# A minibinder along the edge strand of an enoyl-CoA hydratase/isomerase

The starting design is a 66-residue minibinder that lays its third strand alongside a strand of the target, an enoyl-CoA hydratase/isomerase family protein from Burkholderiales. All structures and outcomes here are computed predictions, not experimental measurements.

Target sequence: PVPVIAVVRGRSIGAGCALAGVCDITLAADDAVFQISEMERDIPPTLVMAALLGRVPVKTLALMVYGRATINAEQARDAGLVQDVFASASLDHDAGKLIDTMLGNSSVSLRAVKQYLSLAPGMSAQAASGFAAHLVSTALSARF

Starting design: SRSYLRVNVRYDADTRELIFTVEDDDDDDEDHQDLRQLKRFAQEAARYDDFGDEDTDIDIYFIPGR

A model of the two together, with the target as the first chain:
């Protein structure tokens, strides 16, 4: 129930793409590449696709799966698989900035945000709004 | 506390195995349900899917807050 950050270097293929994509935030080195290549062996990568559904546009998944295209870090950012790209030499430093920012928040706040992001997309607009109000009220009560 | 859990994931192309390295030996893996779920997902996927090669390097940080 806590936020999870992936920091990706090198090549992420198939389930590696899925692992990177299921984290709440994914950061990548500028030379990182991503591929979904199982169809080369006539294996449908539906578990990988299930992990990425809702995180990457369906048409992008179709191109990666049917086409086996290797996409670079910038293309992955454009598709939403990766949220930001940094030079490889500074990747640990730049990722550290985000991590330090998040560590400044209370666990109650971080868990509330994670819970909302996980559950609200499946709700009606009215239910999602009520859930938001409940979560913020509960988090503020824990501070007093 | 204010610490995070860091797990490095590598892929050994010769054995086709995932290698998980936890940065803090004092951590009890039973306390990290999300880590166990990620390991289970990755192990299952590795039976049927590709994962990477010797250059694959994924750091995963679990951020509990203060």
């Amino acid at each position: 129930p806590v936020p999870v950050i992936a920091v990706v270097r090198g090549r992420s293929i198939g389930a590696g793409c899925a692992l990177a994509g299921v984290c709440d935030i994914t950061l990548a080195a500028d030379d990182a590449v991503f591929q979904i290549s199982e169809m080369e062996r006539d294996i449908p990568p539906t578990l990988v696709m299930a992990a990425l559904l809702g995180r990457v546009p369906v048409k992008t998944l179709a191109l990666m799966v049917y086409g086996r295209a290797t996409i670079n870090a910038e293309q992955a950012r454009d598709a939403g698989l990766v949220q930001d790209v940094f030079a490889s030499a500074s990747l640990d430093h730049d990722a550290g900035k985000l991590i330090d920012t998040m560590l400044g928040n209370s666990s109650v706040s971080l868990r509330a945000v994670k819970q909302y992001l996980s559950l609200a997309p499946g709700m009606s607009a009215q239910a999602a709004s009520g859930f938001a109000a409940h979560l913020v009220s509960t988090a503020l009560s824990a501070r007093f | 506390s204010r610490s995070y859990l860091r797990v490095n994931v590598r892929y050994d192309a010769d054995t086709r195995e995932l290698i998980f390295t936890v940065e803090d030996d004092d951590d009890d893996d039973e306390d990290h349900q999300d880590l166990r779920q990620l390991k289970r997902f990755a192990q299952e996927a590795a039976r049927y899917d590709d994962f990477g090669d010797e250059d694959t390097d994924i750091d995963i940080y679990f951020i509990p807050g203060r």

Binder residues 57, 59, 61 and 63 form backbone hydrogen bonds with target Arg9, Val7, Ile5 and Pro3. The binder's helix rests against target Ala18, Leu19 and Ala51, and an acidic binder loop reaches target Arg11, Glu38 and Arg41. Each round starts from the best design so far and is compared with it.

## The paired strand and its flanks

Does Tyr4→Phe/Ala45→Ser hurt or help binding? Neither, by prediction, and the starting design stays. In the binder's first strand, Phe4 covers target Ile99 and Leu103 as tyrosine does, suggesting the hydroxyl is dispensable. On the helix, Ser45 sits a little more snugly against target Ala15.

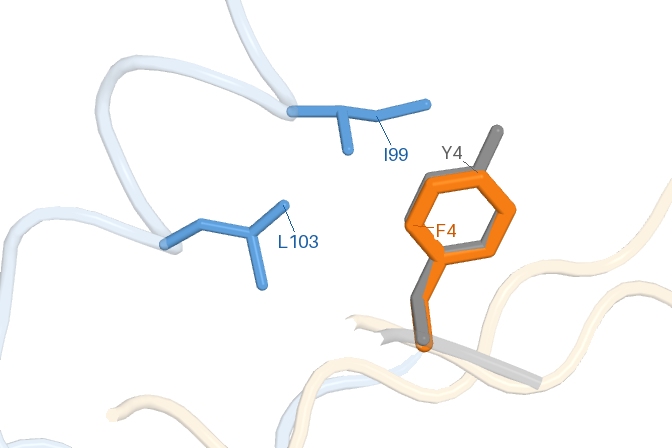
Tyr4→Phe beside target Ile99 and Leu103, with the old side chain gray, the new one orange and target residues blue. Here and below, any dashes link polar atoms that lie close in one sampled model; the text goes by what most predictions agree on, which may be fewer bonds.

Does Ile60→Lys/Tyr61→Leu send binding up, down or flat? Sharply down, in the prediction, with no reliable bound arrangement. In the starting third strand, Ile60 touches target Leu19, while Tyr61 covers target Val7 and Ile99. A charge on that nonpolar surface could be costly, as could losing the ring.

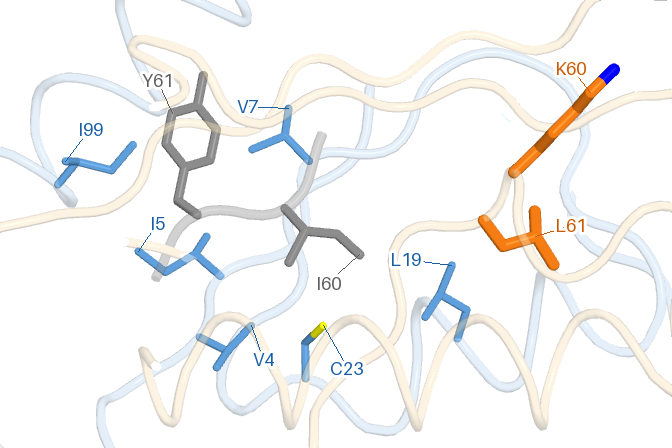
Ile60→Lys/Tyr61→Leu, overlaid on the earlier pose, near target Val7, Leu19 and Ile99.

Is Ile63→Thr/Arg66→Glu deleterious to binding? Yes, it is predicted to be. Thr63 keeps the backbone bond to target Pro3 but gives up isoleucine's contacts with target Ile5, Ile99, Met102 and Leu103, probably being too small and polar. At the binder's tail, Glu66 also loses hydrogen bonds to target Gly104, Asn105 and Ser107.

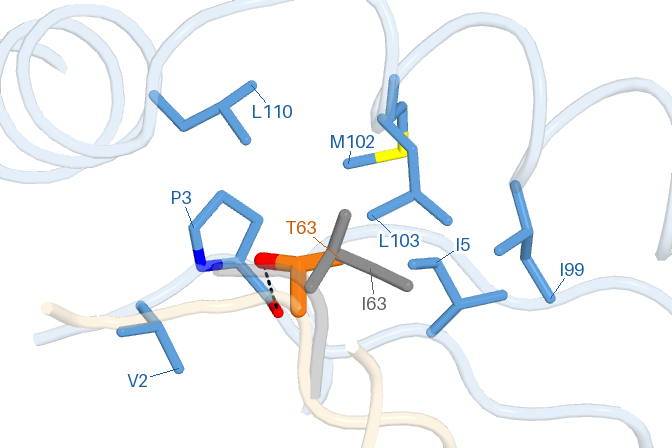
Ile63→Thr among target Pro3, Ile5, Ile99, Met102 and Leu103.

What verdict does Asp49→Lys/Asp55→Gln earn? Neutral; predicted binding is flat. In the binder loop, Asp49 lies against target Val48 and the like-charged Glu38, but Lys49 finds no lasting partner. Relieved repulsion may offset lost contact. Gln55, like aspartate, only grazes target residues 9 to 11.

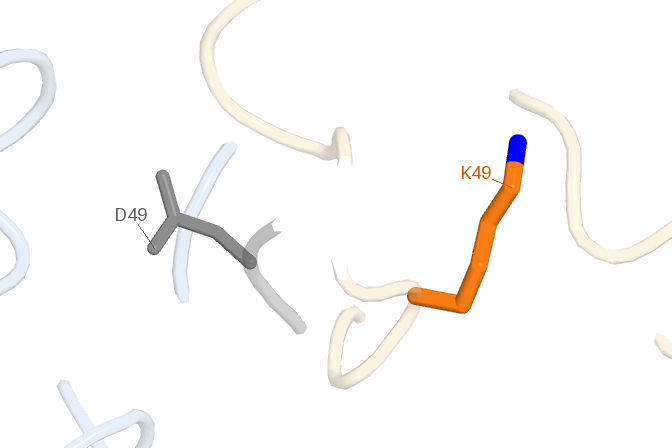
Asp49→Lys, with the old binder overlaid on the new pose and no target residue near enough to draw.

Does Tyr4→Phe/Ala45→Met improve binding? No, the prediction is roughly neutral. Phe4 again preserves tyrosine's contacts. Where Ala45 merely brushes target Ala15, methionine reaches Ala15, Ala18, Leu47 and Val48 of the target. This nonpolar patch apparently has room to spare, but filling it brings no clear benefit.

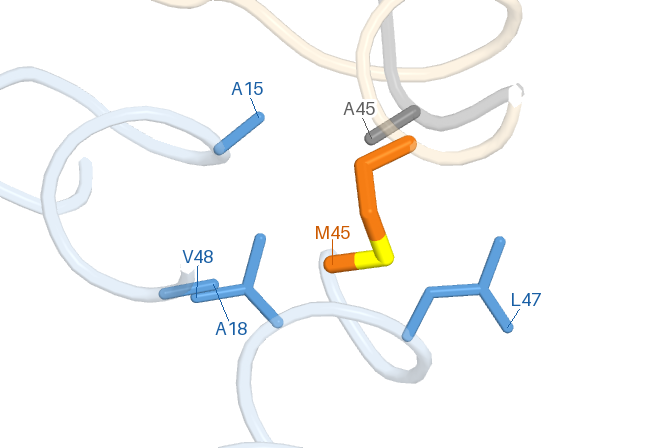
Ala45→Met beside target Ala15, Ala18, Leu47 and Val48.

What is the net effect of Ile63→Pro/Arg66→Leu? A net loss in predicted binding. Proline, which lacks a backbone NH, loses the bond to target Pro3 and trades isoleucine's hydrophobic cluster for target Val2 alone. Leu66 drops the tail's hydrogen bonds. Both rounds at position 63 also change 66, so their shares cannot be separated.

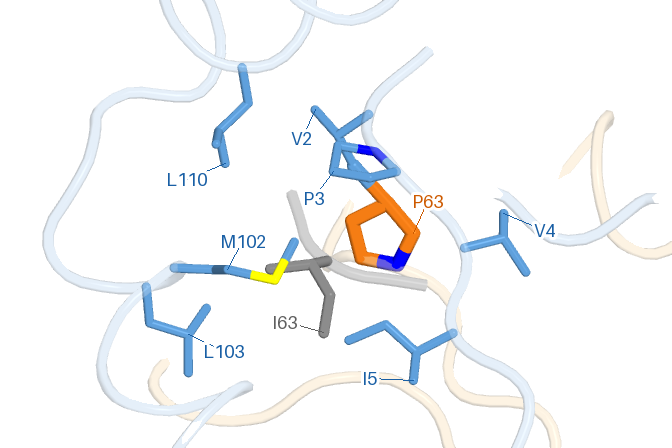
Ile63→Pro near target Val2, Pro3, Ile5, Met102 and Leu103.

## The acidic loop and nearby positions

Does Phe51→Trp/Asp55→Asn help or hurt? Neither, in the model. The binder's Phe51 bonds to the backbone of target Ile13 and touches target Ala15, Gly16 and Leu19. The larger tryptophan settles on target Gly14, Ala15 and Glu38 instead, while Asn55 gains a backbone bond to target Arg11. The loop seems adaptable.

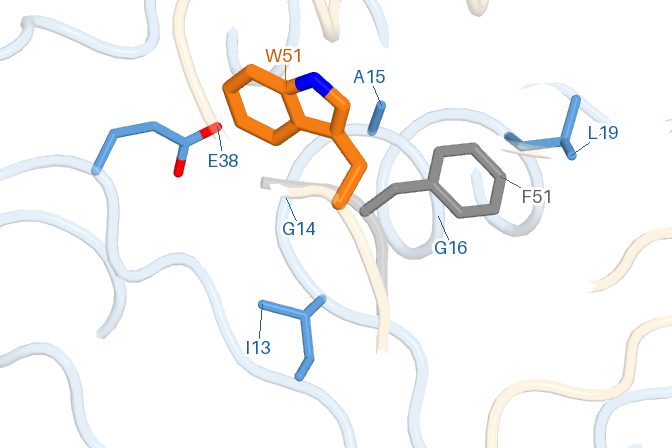
Phe51→Trp near target Ile13, Gly14, Ala15, Leu19 and Glu38.

Is binding up, down or flat with Ala45→Leu/Thr56→Val? Flat, by prediction, so the starting design still stands. Leu45 extends to target Ala15, Ala18 and Leu47. At the start of the third strand, Val56, lacking a hydroxyl, exchanges threonine's hydrogen bond to target Arg11 for contact with target Gly16.

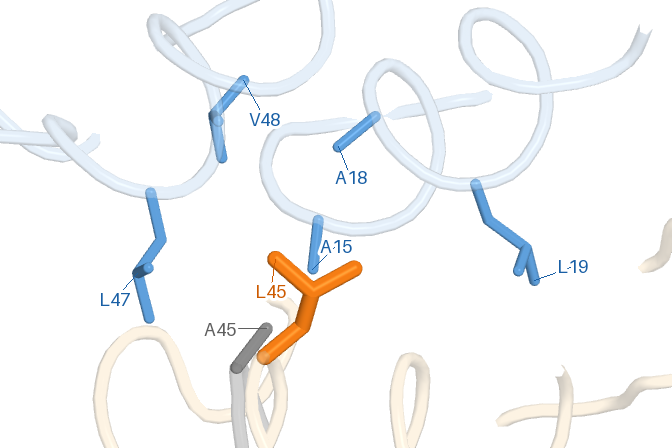
Ala45→Leu beside target Ala15, Ala18 and Leu47.

Is Asp50→His/Ile60→Leu deleterious? No, it is predicted to be advantageous, and both substitutions carry forward. The loop's Asp50 has several hydrogen bonds and a salt bridge to target Arg41, but crowds the negative target Glu38. His50 instead rests on target Arg41 and Ile43. Leu60 adds target Val4 and Ala6 to the Leu19 contact. Less repulsion, a closer nonpolar fit or both may explain the gain.

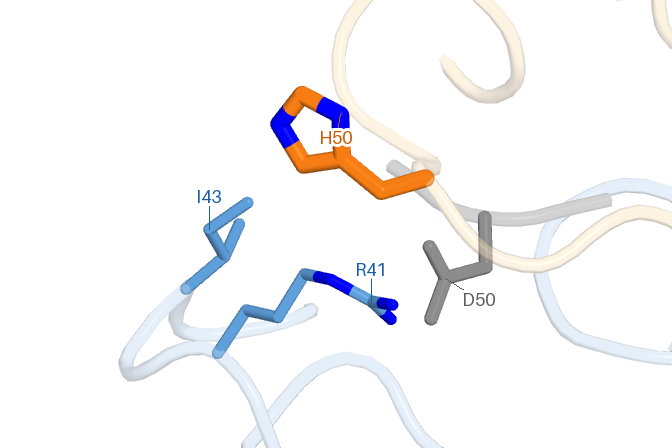
Asp50→His beside target Arg41 and Ile43, with the old binder overlaid on the new pose.

What is the verdict on Glu30→Ala/Pro64→Arg? Favourable; predicted binding goes up, and this becomes the best design so far. Neither residue at loop position 30 holds onto the target, and Arg64, ending the third strand, keeps proline's backbone bond to target Ser107. The contacts do not explain the improvement.

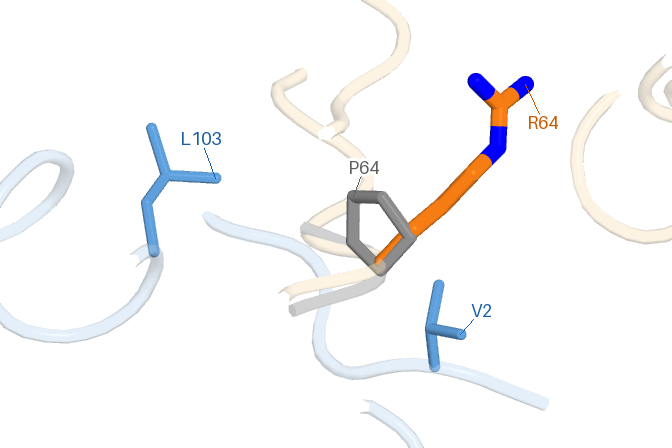
Pro64→Arg near target Val2 and Leu103.

Does Asp49→Arg/Arg64→His improve binding? No, it makes predicted binding much worse. Asp49 by now forms a salt bridge with target Arg41 and touches target Ile43; arginine loses both and may be repelled. The earlier, tolerated lysine replaced an aspartate without that bridge. His64 keeps the bond to target Ser107 and adds target Val2, but could also contribute to the loss.

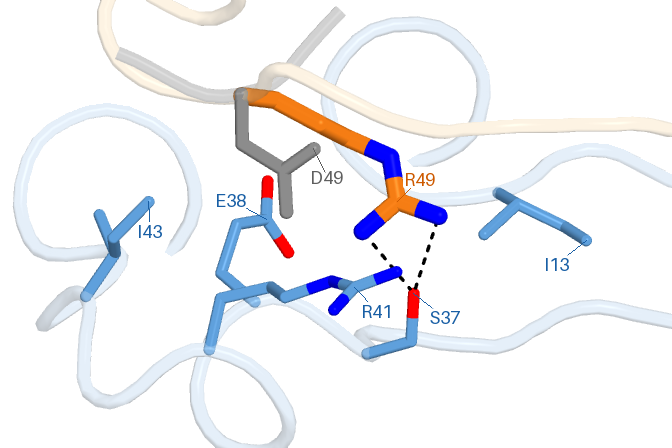
Asp49→Arg near target Glu38, Arg41 and Ile43.

## The helix face and the sheet

What net effect does Phe41→Glu/Glu44→Asp have? A large predicted loss. On the binder's helix, Phe41 lies on target Ala18 and Ala51, whereas glutamate makes no stable contact. Those small nonpolar side chains probably suit a broad ring better than a charge. Position 44 only skims target Leu47 either way.

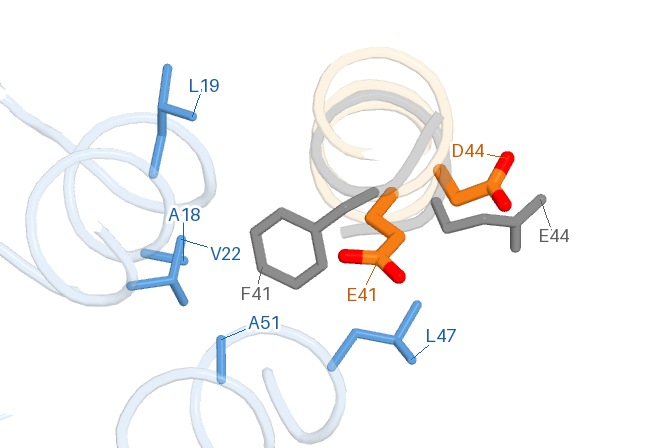
Phe41→Glu/Glu44→Asp near target Ala18, Leu47 and Ala51.

Does Ala42→Leu/Tyr61→Pro hurt or help? It hurts predicted binding badly, leaving no convincing placement on the target. Proline removes the ring and cannot donate a backbone hydrogen bond to target Ile5, which may break the strand pairing. Leucine could also crowd the helix, where Ala42 just brushes target Ala15.

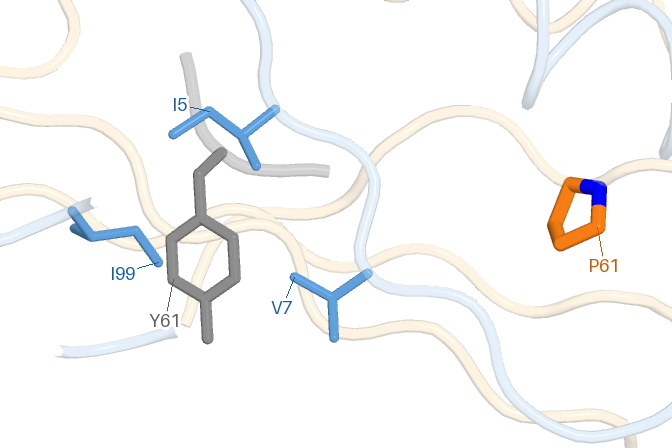
Tyr61→Pro, overlaid on the earlier pose, beside target Ile5, Val7 and Ile99.

Does Arg2→Glu/Asp57→Thr move binding up, down or leave it flat? Down, by prediction. Near the binder's N-terminus, Arg2 bonds to the backbone of target Asp100 and touches target Leu103; glutamate does neither. Thr57 keeps the backbone bond to target Arg9 but no longer nestles against it. Both substitutions plausibly suit the local charges less well.

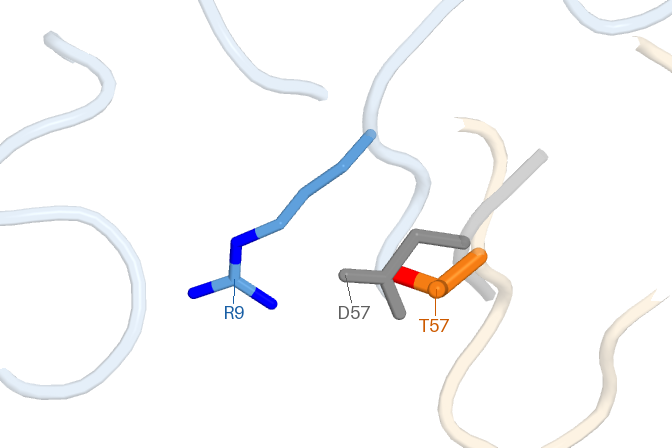
Asp57→Thr beside target Arg9.

Is Phe41→Ile/Glu44→Arg deleterious? Yes, in the prediction. Ile41 abandons target Ala18 and Ala51 and only grazes target Val22, while position 44 remains marginal. The loss is smaller than in the glutamate round, suggesting that a nonpolar side chain helps but cannot replace the ring's reach.

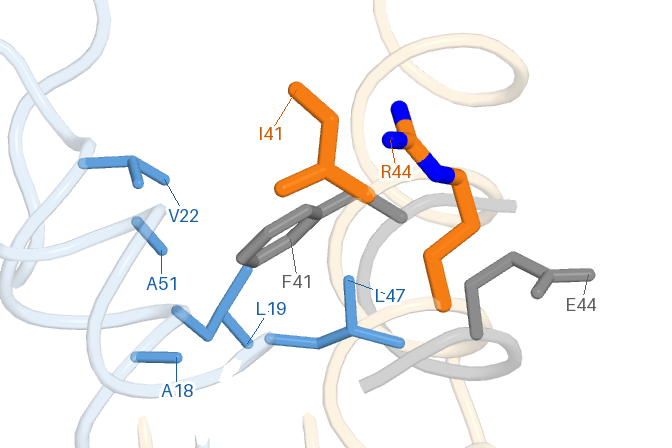
Phe41→Ile/Glu44→Arg near target Ala18, Val22, Leu47 and Ala51.

What verdict does Leu18→Ser/Asp53→Asn receive? Unfavourable; predicted binding goes down. In the binder's second strand, the short, polar Ser18 loses leucine's contact with target Ala15. In the loop, uncharged Asn53 forfeits the salt bridge to target Arg11. Either could matter.

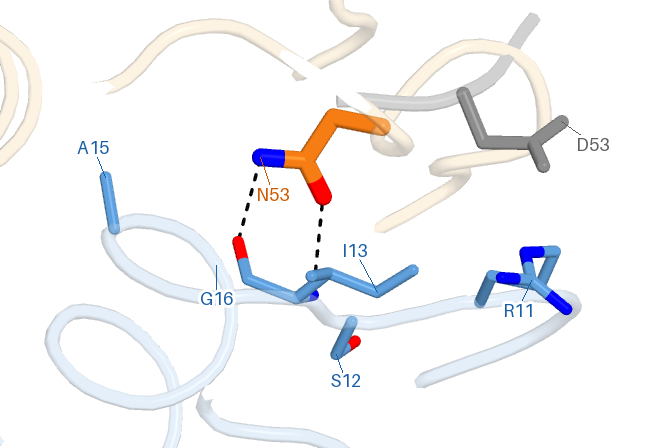
Asp53→Asn near target Arg11, Ile13 and Gly16.

Does Ile58→Tyr/Asp59→Phe improve binding? No, it is predicted to be about neutral. In the paired strand, Tyr58 retains target Val8 and Gly16, adds Leu19, and bonds to the target backbone at Gly16 and Ala20. Phe59 keeps the backbone bond to target Val7, shedding both a salt bridge to target Arg9 and an unfavourable neighbour, target Asp92. These changes may cancel.

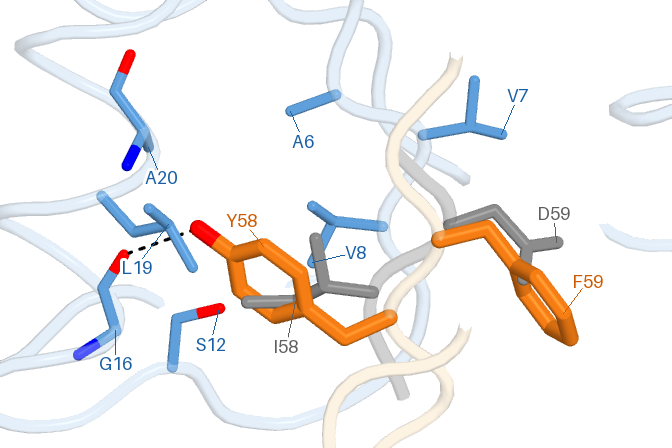
Ile58→Tyr/Asp59→Phe near target Val7, Val8, Gly16, Leu19 and Ala20.

What is the net effect of Leu60→Val/Tyr61→Asn? A large loss in predicted binding. The shorter Val60 gives up close contact with target Val4 and Ala6. Asn61 still pairs with target Ile5 and touches target Ile99, but loses target Val7. Backbone pairing alone thus seems insufficient.

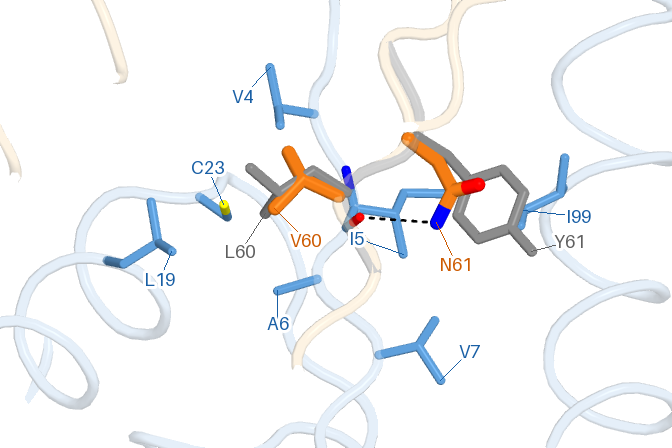
Leu60→Val/Tyr61→Asn near target Val4, Ile5, Ala6, Val7 and Ile99.

## What this target wants from a binder

The best design overall carries Glu30→Ala/Asp50→His/Ile60→Leu/Pro64→Arg. It is predicted to bind far better than the starting design, with a confidently modelled interface.

Final design: SRSYLRVNVRYDADTRELIFTVEDDDDDDADHQDLRQLKRFAQEAARYDHFGDEDTDIDLYFIRGR

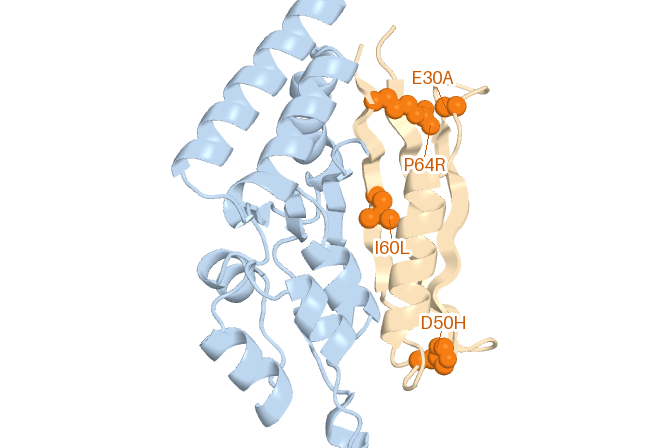
The final complex, with the target pale blue, the binder pale orange and side chains that differ from the start as orange spheres.

The predictions favour a binder strand paired with target residues 3 to 9 and lined with substantial hydrophobic side chains: Leu60 on target Val4 and Ala6, Tyr61 on target Val7 and Ile99, and Ile63 against target Ile5, Ile99, Met102 and Leu103. They also favour an aromatic ring at binder 41 over target Ala18 and Ala51, and leucine at binder 18 beside target Ala15.

Around this core, they favour acids at binder 49, 53 and 57 facing target Arg41, Arg11 and Arg9, histidine at 50, alanine at 30, and arginines at 2, 64 and 66. Because substitutions come in pairs, each individual preference is an inference.

Binder positions 4, 45, 51 and 55 tolerate the changes tried, and extra bulk at 45 earns nothing. The predictions argue against prolines at 61 or 63, charges at 41 or 60, and smaller or more polar replacements in the hydrophobic core.